# Mutating a nanobody against a DUF3630 family protein

The target is a DUF3630 family protein from Chitinophagaceae.

Target sequence: MNPTLRNHVGYNEAVLDDDASYEKFHRWADVIADKLKISFTKKLDDFEALYWDFIYKGTALTLSFNIFNGISVFPSLEEKSEHFENAAIAELVDALKDADPGEA

Starting nanobody, numbered sequentially along its chain: QVQLVESGGGLVQAGGSLRLSCAASGSISGLNYIGWYRQAPGKQRELVATILRGGHTSYADSVKGRFTISRDNAKNTVYLQMNSLKPEDTAVYYCRHTVLEDDEQHAYWGQGTQVTVSS

Predicted complex (target, then binder):
């Protein structure tokens, strides 16, 4: 499944899988760490959502899973960075093209 | 330590609107997750809407298009604007704030505010 962009007011979201599981989230986390050469800095694990922060191209981003929206990546901070962080999201979508964490 | 206080509930006729507020004490850094939950009598508490500190929002299908979650960082307050209310929205509404501090995760609940929608 190839990532797609979703536009919001002030930022873009990279949608990785809109029908997803905890297992797919962890597989996407591994793919992102390997292909983007990043480490996750903060991990918030709740029973209905996973939110893991990382830095890519100098930009703070969040890898997200929740029961409503599946798995996606979006900027961690909203302000002062909408242009810069939208470029990082677009580069992330390109870098993850043809990535396949597997189907669960 | 974070303390949450909800307000803005009440009685309203179907089709009406209410705005709930959740005021948080203190400043929270890092990744956090703020959600509104509701619980009707005899039912399980359910997630309604979420907002991250960065502004990303999500909604349960049953409220999408009618409810809007937002925040005011200057007031340390999160809001739930509820429009086109229906009797099935009747519940006690709770805010929950989940915070990661020093690699430890903490969750805080408000005491709840009643919303009653009459037909």
């Amino acid at each position: 499944m190839n990532p797609t962009l979703r536009n919001h007011v002030g930022y873009n979201e990279a949608v990785l899988d809109d029908d997803a599981s905890y297992e797919k989230f962890h597989r996407w986390a591994d793919v992102i760490a390997d292909k983007l050469k990043i480490s996750f800095t903060k991990k918030l694990d709740d029973f209905e959502a996973l939110y893991w922060d990382f830095i890519y191209k100098g930009t703070a981003l969040t890898l997200s899973f929740n029961i409503f929206n599946g798995i996606s990546v979006f900027p961690s901070l909203e302000e002062k960075s909408e242009h810069f962080e939208n470029a990082a999201i677009a580069e992330l979508v390109d870098a993850l093209k043809d990535a396949d964490p597997g189907e669960a | 330590q974070v303390q949450l206080v909800e307000s803005g509930g009440g009685l309203v006729q179907a089709g009406g609107s209410l705005r709930l507020s959740c005021a948080a004490s203190g400043s929270i850094s890092g990744l956090n997750y703020i959600g509104w939950y509701r619980q009707a009598p005899g039912k399980q508490r359910e997630l309604v809407a979420t907002i991250l500190r960065g502004g990303h929002t999500s909604y349960a299908d049953s409220v999408k298009g009618r409810f809007t979650i937002s925040r005011d960082n200057a007031k340390n307050t999160v809001y739930l604007q509820m429009n086109s209310l229906k009797p099935e929205d009747t519940a006690v509404y709770y805010c929950r704030h989940t915070v990661l501090e020093d690699d430890e995760q903490h969750a805080y609940w408000g005491q709840g505010t009643q919303v009653t929608v009459s037909s």

All structures and mutation effects described here are computed predictions, and none has been measured.

## Step 1: S58Y

Binder S58, in CDR2, hydrogen-bonds to target N66 and rests against F68. How does the S58Y variant fare compared with the starting design?

Prediction: It fares worse. Tyrosine keeps target F68 and reaches N69, but loses the bond to N66. The site probably suits a short polar side chain. The starting design remains the running best.

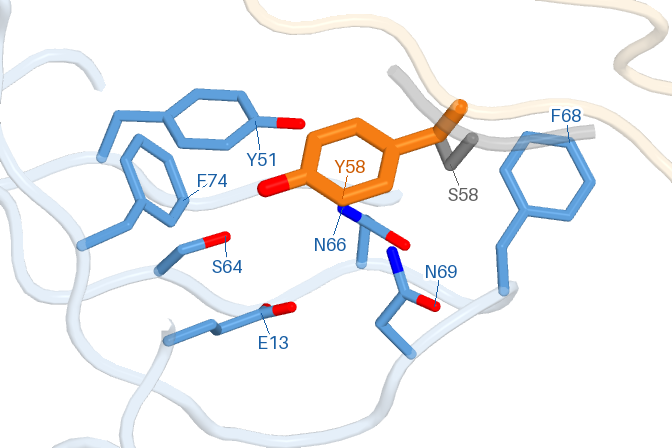
S58Y near target N66, F68 and N69, with the old side chain gray, the new one orange and target residues blue. Only one of the repeated predictions is pictured each time, with dashes for its possible hydrogen bonds; the discussion ignores those that don't recur across predictions.

## Step 2: L52I

Binder L52, in CDR2, lies against target Y51 and F74. Does binding rise after L52I?

Prediction: Yes, it is expected to rise, and this variant becomes the running best. Isoleucine touches the same two rings, so the contacts do not explain the gain. Its branch nearer the backbone may simply fit better.

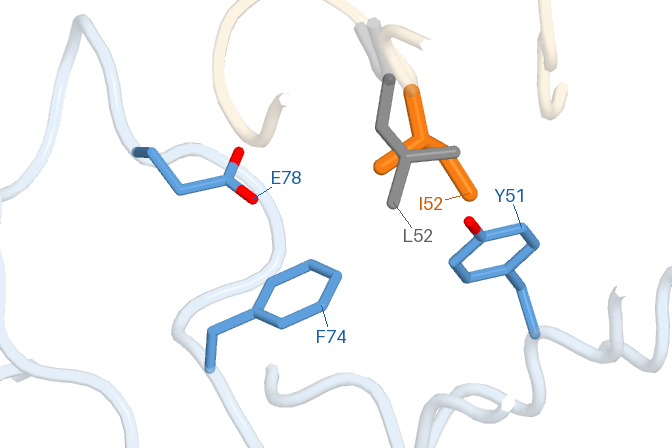
L52I beside target Y51 and F74.

## Step 3: R53S and T98V

Binder R53 (CDR2) forms a salt bridge with target D53, leans on S76 and hydrogen-bonds to its backbone. Binder T98 (CDR3) contacts target L44 and hydrogen-bonds to D46. With R53S and T98V, is binding tighter or looser?

Prediction: Neither; modelled binding is about the same, and the running best stands. S53 only grazes target E78, and V98 keeps just L44. Binder L100 loses target K43, but new packing by binder L31 on target K42 and binder Q105 on target D45 may offset the losses.

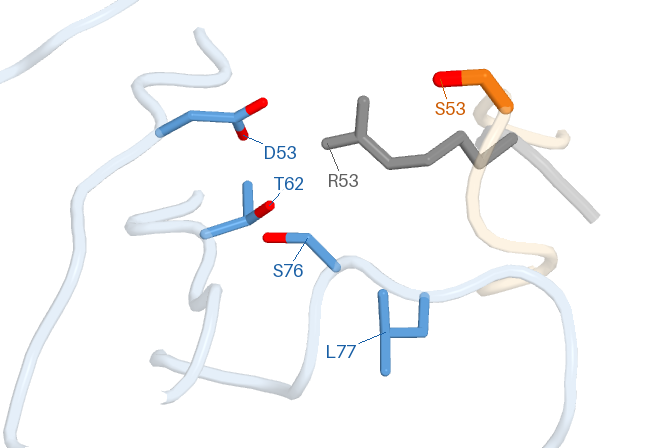
R53S near target D53 and S76.

## Step 4: R53S and G54N

Binder G54 (CDR2) has no steady contact, while its neighbour R53 holds target D53 and S76. Consider R53S with G54N. Does the pair raise, lower or preserve binding?

Prediction: It lowers computed binding and is dropped. The salt bridge goes, although N54 meets target F74 and S76 and hydrogen-bonds to the P75 backbone. Since R53S is tolerated in step 3, losing glycine's flexibility may be the cost, but G54N is not tested alone.

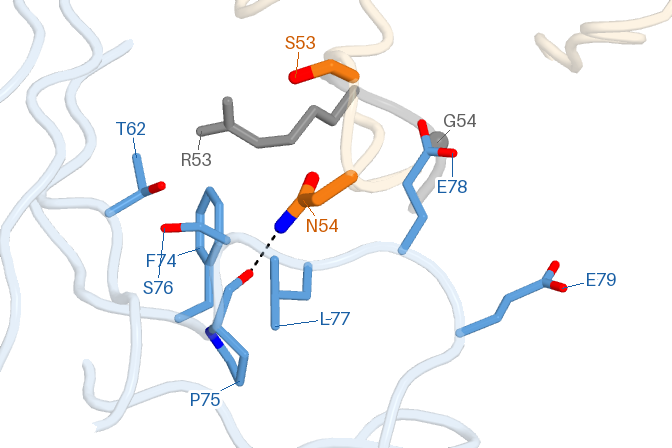
G54N and R53S near target F74, P75, S76 and E78.

## Step 5: R53T and Y59G

Binder R53 pairs with target D53, while binder Y59 (CDR2) only brushes target F68. Should we worry that R53T with Y59G might wreck binding?

Prediction: No, predicted binding seems unaffected, and the running best stays. T53 settles against target E78, and G59 still brushes F68. Neither the arginine's salt bridge nor the tyrosine ring appears essential here.

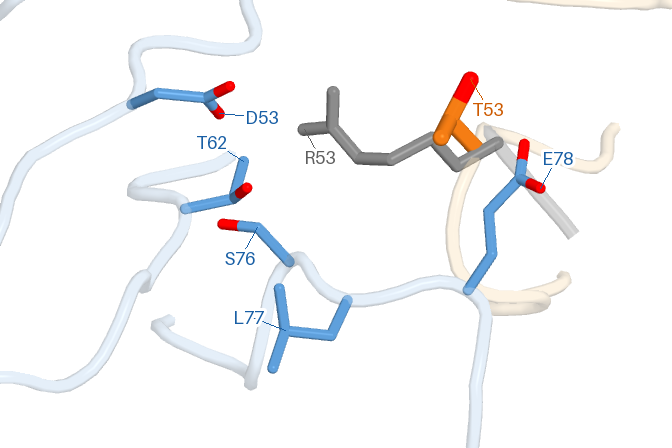
R53T near target D53, S76 and E78.

## Step 6: Y33G

Binder Y33, in CDR1, sits against target L44, D46, A49 and Y51. How does the Y33G variant fare compared with the running best?

Prediction: It fares far worse and is discarded. The binder cannot be placed reliably, so there are no new contacts to read. Removing the whole side chain probably leaves a gap over a largely hydrophobic patch of the target's strands.

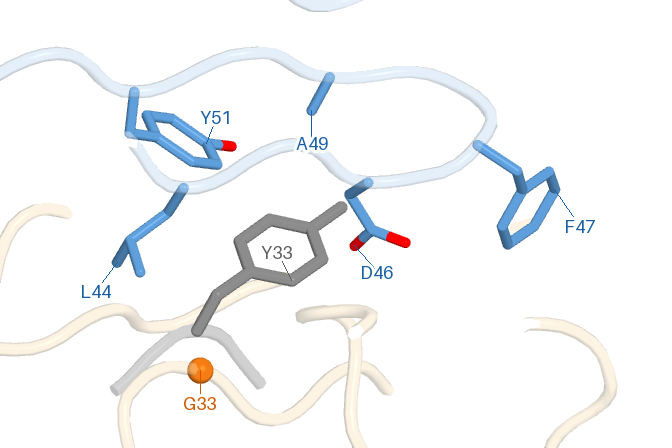
Y33G with target L44, D46, A49 and Y51.

## Step 7: R53N and R96H

Binder R96 (CDR3) forms a salt bridge with target D46 and lies against F47; binder R53 holds target D53 and S76. Does binding rise after R53N and R96H?

Prediction: No, it is predicted to fall, and neither is kept. N53 has no lasting contact, and H96 retains only a hydrogen bond to target D46. Both salt bridges vanish, but the earlier tolerance at position 53 makes R96H the likelier cause.

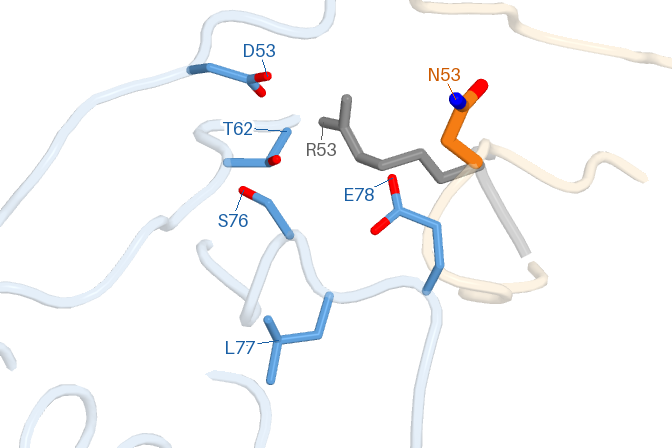
R53N near target D53 and S76.

## Step 8: Y59M and R96Q

Binder Y59 skims target F68, and binder R96 engages target D46 and F47. With Y59M and R96Q, does the nanobody bind more tightly or more loosely?

Prediction: More loosely in the model, so both are dropped. M59 still skims target F68, while Q96 hardly reaches D46. Binder R53 also loses its bridge to target D53. A shorter, neutral glutamine is probably a poor substitute for arginine opposite an aspartate.

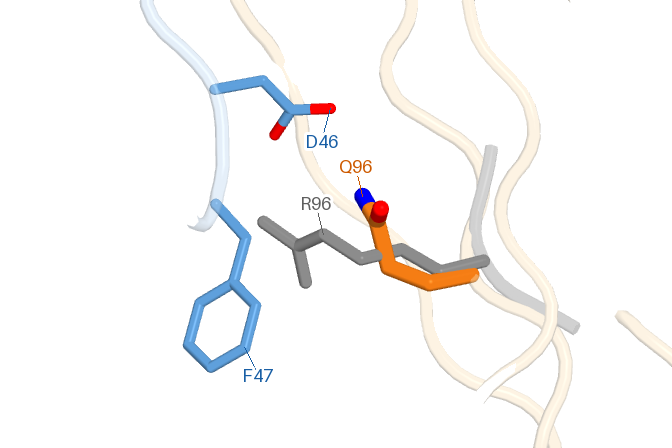
R96Q beside target D46 and F47.

## Step 9: L31F and R96Q

Binder L31 (CDR1) touches target L44, and binder R96 pairs with target D46. Consider L31F with R96Q. Is binding raised, lowered or preserved?

Prediction: Modelled binding is lowered, and the running best stands. F31 adds target Y51, but the salt bridges to D46 and D53 disappear again. Three variants lacking R96 now fare worse, which suggests that it matters, though each carries a second mutation.

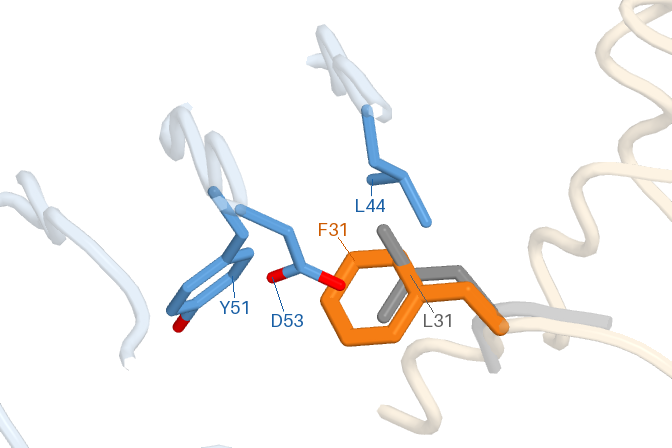
L31F near target L44, Y51 and D53.

## Step 10: G54K and Q105L

Binder G54 has no stable partner, while binder Q105 (CDR3) hydrogen-bonds to the backbone of target D45. Is there reason to fear for binding with G54K and Q105L?

Prediction: Yes, binding is predicted to worsen, and the pair is set aside. K54 merely grazes target L77, E78 and E79. L105 stays near target D45, but its side chain cannot hydrogen-bond. Either the lost bond or the lost glycine could be responsible.

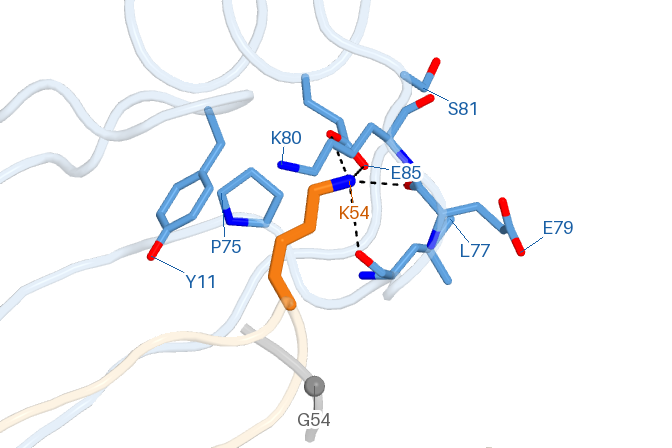
G54K near target L77 and E79, with the old binder laid onto the new pose.

## Step 11: T98S and L100S

In CDR3, binder T98 contacts target L44 and D46, and binder L100 lies along target K42 and K43. How does a variant with T98S and L100S fare?

Prediction: It fares far worse and is not kept. No dependable bound arrangement emerges. Both serines remove nonpolar surface facing one target strand, which plausibly loosens CDR3. Leucine gives up more, but the two effects are not separated.

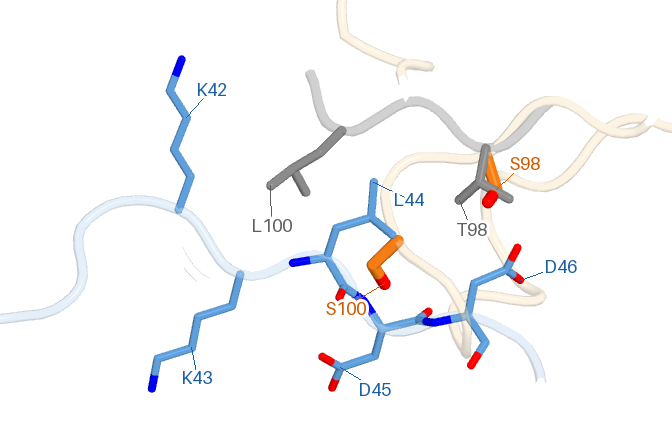
T98S and L100S along target K42 to D46, with the variant laid onto the earlier design's pose.

## Step 12: I52L and T98V

Binder I52 rests on target Y51 and F74; binder T98 touches target L44 and bonds to D46. Does binding rise after I52L and T98V?

Prediction: No, computed binding falls, so I52 and T98 stay. L52 meets the same rings, V98 loses target D46, and binder R53 loses its salt bridge. Step 2 favors isoleucine in isolation, so its reversal probably contributes.

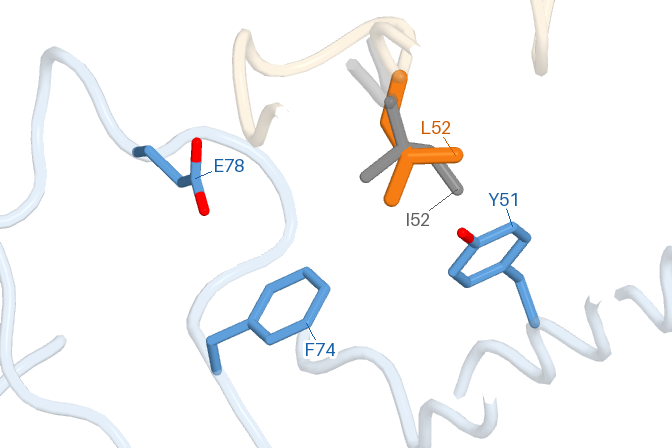
I52L beside target Y51 and F74.

## Step 13: Y33L and G55K

Binder Y33 covers target L44, D46, A49 and Y51, while binder G55 (CDR2) just brushes target Y11. With Y33L and G55K, is binding tighter or looser?

Prediction: It is expected to be tighter, and both join the running best. L33 keeps all those partners except A49, suggesting that hydrophobic bulk suffices without a ring. K55 lies against target Y11 and hydrogen-bonds to the P75 and L77 backbones, a reach that suits lysine's long chain and terminal amine.

Elsewhere, binder T50 and T57 gain hydrogen bonds to target N66 and N69 respectively, and binder R71 forms a salt bridge with target E78, while binder I52 loses target F74. Neither mutation can take the credit alone.

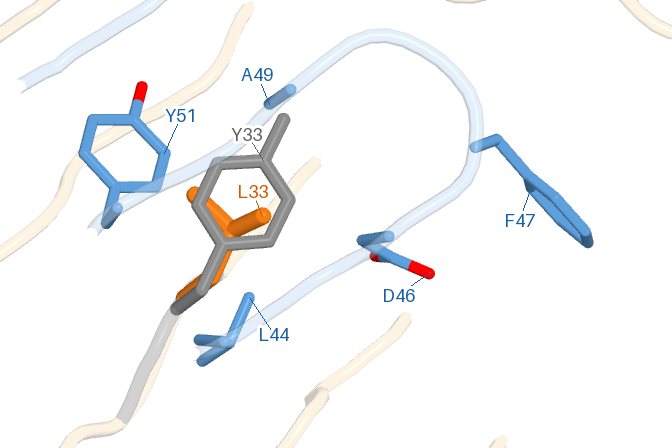
Y33L with target L44, D46, A49 and Y51.

## Step 14: Y59I

Binder Y59 makes only glancing contact with target F68. Consider Y59I. Does it raise, lower or preserve binding?

Prediction: It preserves predicted binding, and the running best is unchanged. I59 is equally peripheral to target F68, so this side chain likely contributes little, as step 5 also suggests.

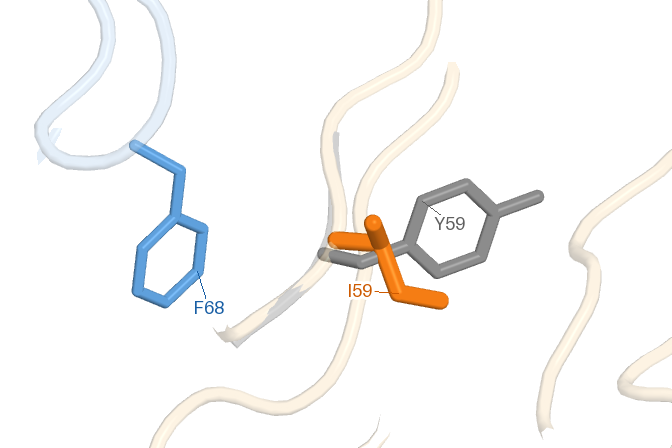
Y59I near target F68.

## Step 15: S58L

Binder S58 still bonds to target N66 and touches F68. Should we worry that S58L might harm binding?

Prediction: Yes, binding is expected to worsen, and serine stays. Leucine presses against target N66 and N69 but gives up the hydrogen bond and F68. Binder T57 also loses its backbone bond to target N69. Together with S58Y, this points to a need for a small polar residue.

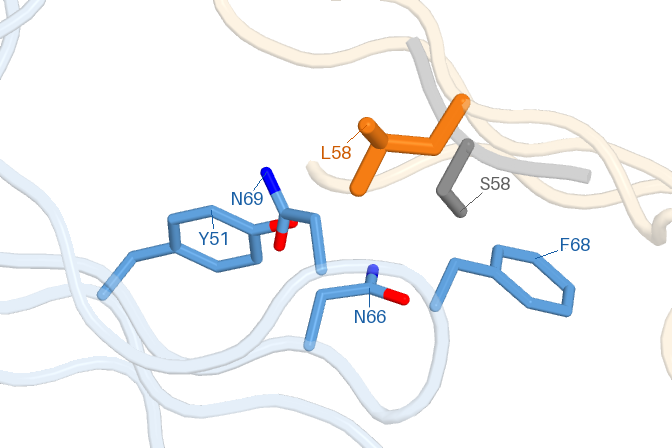
S58L near target N66, F68 and N69.

## Step 16: L31R and R53S

Binder L31 touches target L44. Binder R53 pairs with target D53, lies against F74 and S76, and bonds to the S76 backbone. How does a variant with L31R and R53S fare?

Prediction: It fares better and becomes the running best. R31 takes over the salt bridge to target D53 and hydrogen-bonds to T62. S53 keeps the bond to target S76, and binder I52 regains target F74. The positive charge may be better placed in CDR1, although only the pair is tested.

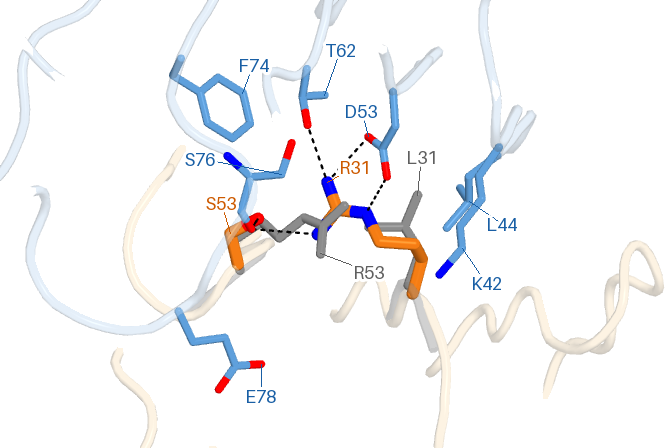
L31R and R53S near target D53, T62 and S76.

## Step 17: R31Q and Q105N

Binder R31 engages target D53 and T62, and binder Q105 bonds to the backbone of target D45. Does binding rise after R31Q and Q105N?

Prediction: No, modelled binding falls, and neither is kept. Q31 hydrogen-bonds to both partners but cannot form a salt bridge. N105 keeps its backbone bond and adds packing, while binder L100 loses target L44. The missing charge is the likeliest cause, though it is not isolated.

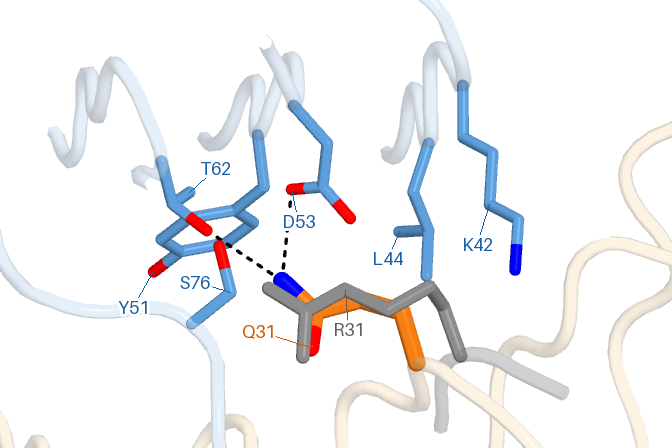
R31Q near target D53 and T62.

## Step 18: T98A

Binder T98 rests on target L44 and D46 and hydrogen-bonds to the latter. Does the T98A variant bind more tightly or more loosely?

Prediction: Neither; it is predicted to bind about as well, and T98 stays. Alanine keeps only packing against target D46, so the hydroxyl seems dispensable. This makes L100S the stronger suspect in step 11.

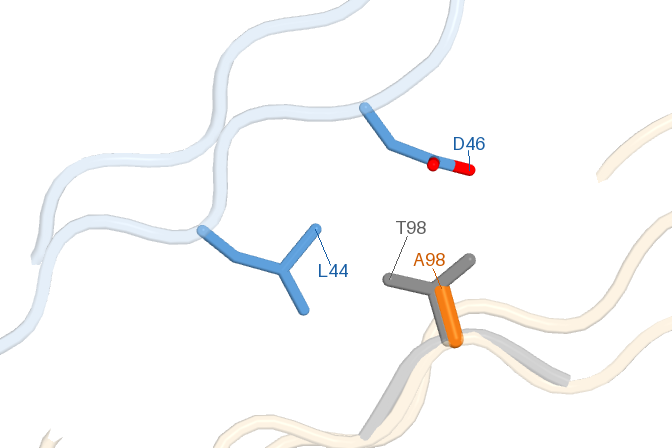
T98A beside target L44 and D46.

## What the target wants from a binder

The overall best is the step 16 design, carrying L31R, Y33L, L52I, R53S and G55K. It is predicted to bind far better than the start, with a confidently modelled interface.

Final sequence: QVQLVESGGGLVQAGGSLRLSCAASGSISGRNLIGWYRQAPGKQRELVATIISGKHTSYADSVKGRFTISRDNAKNTVYLQMNSLKPEDTAVYYCRHTVLEDDEQHAYWGQGTQVTVSS

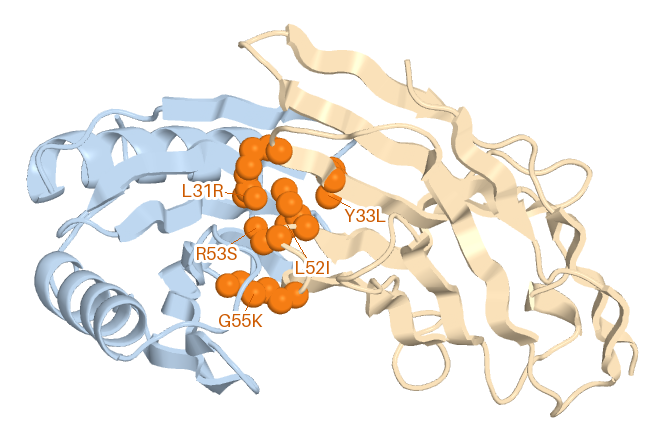
The whole final complex, with the target pale blue, the binder pale orange and side chains that differ from the start as orange spheres.

The predictions favor hydrophobic side chains against the target's strands: leucine at binder position 33 over target L44 and Y51, isoleucine at binder 52 against target Y51 and F74, and probably leucine at binder 100 along target K42 to L44.

Around these, they favor long, positively charged side chains. Binder R31, R96 and R71 pair with target D53, D46 and E78 respectively, and binder K55 reaches the target backbone at P75 and L77. Much of this evidence comes from paired mutations. Single mutations support serine at binder 58, facing target N66, and serine also serves at binder 53 when R31 supplies the charge.

On the binder, the predictions argue against stripping the side chain from position 33 or enlarging 58. Less certainly, they argue against shrinking L100, removing the charge at 31 or 96, and replacing G54 or Q105. Positions 59 and 98 appear tolerant, but no mutation tried there brings a predicted gain.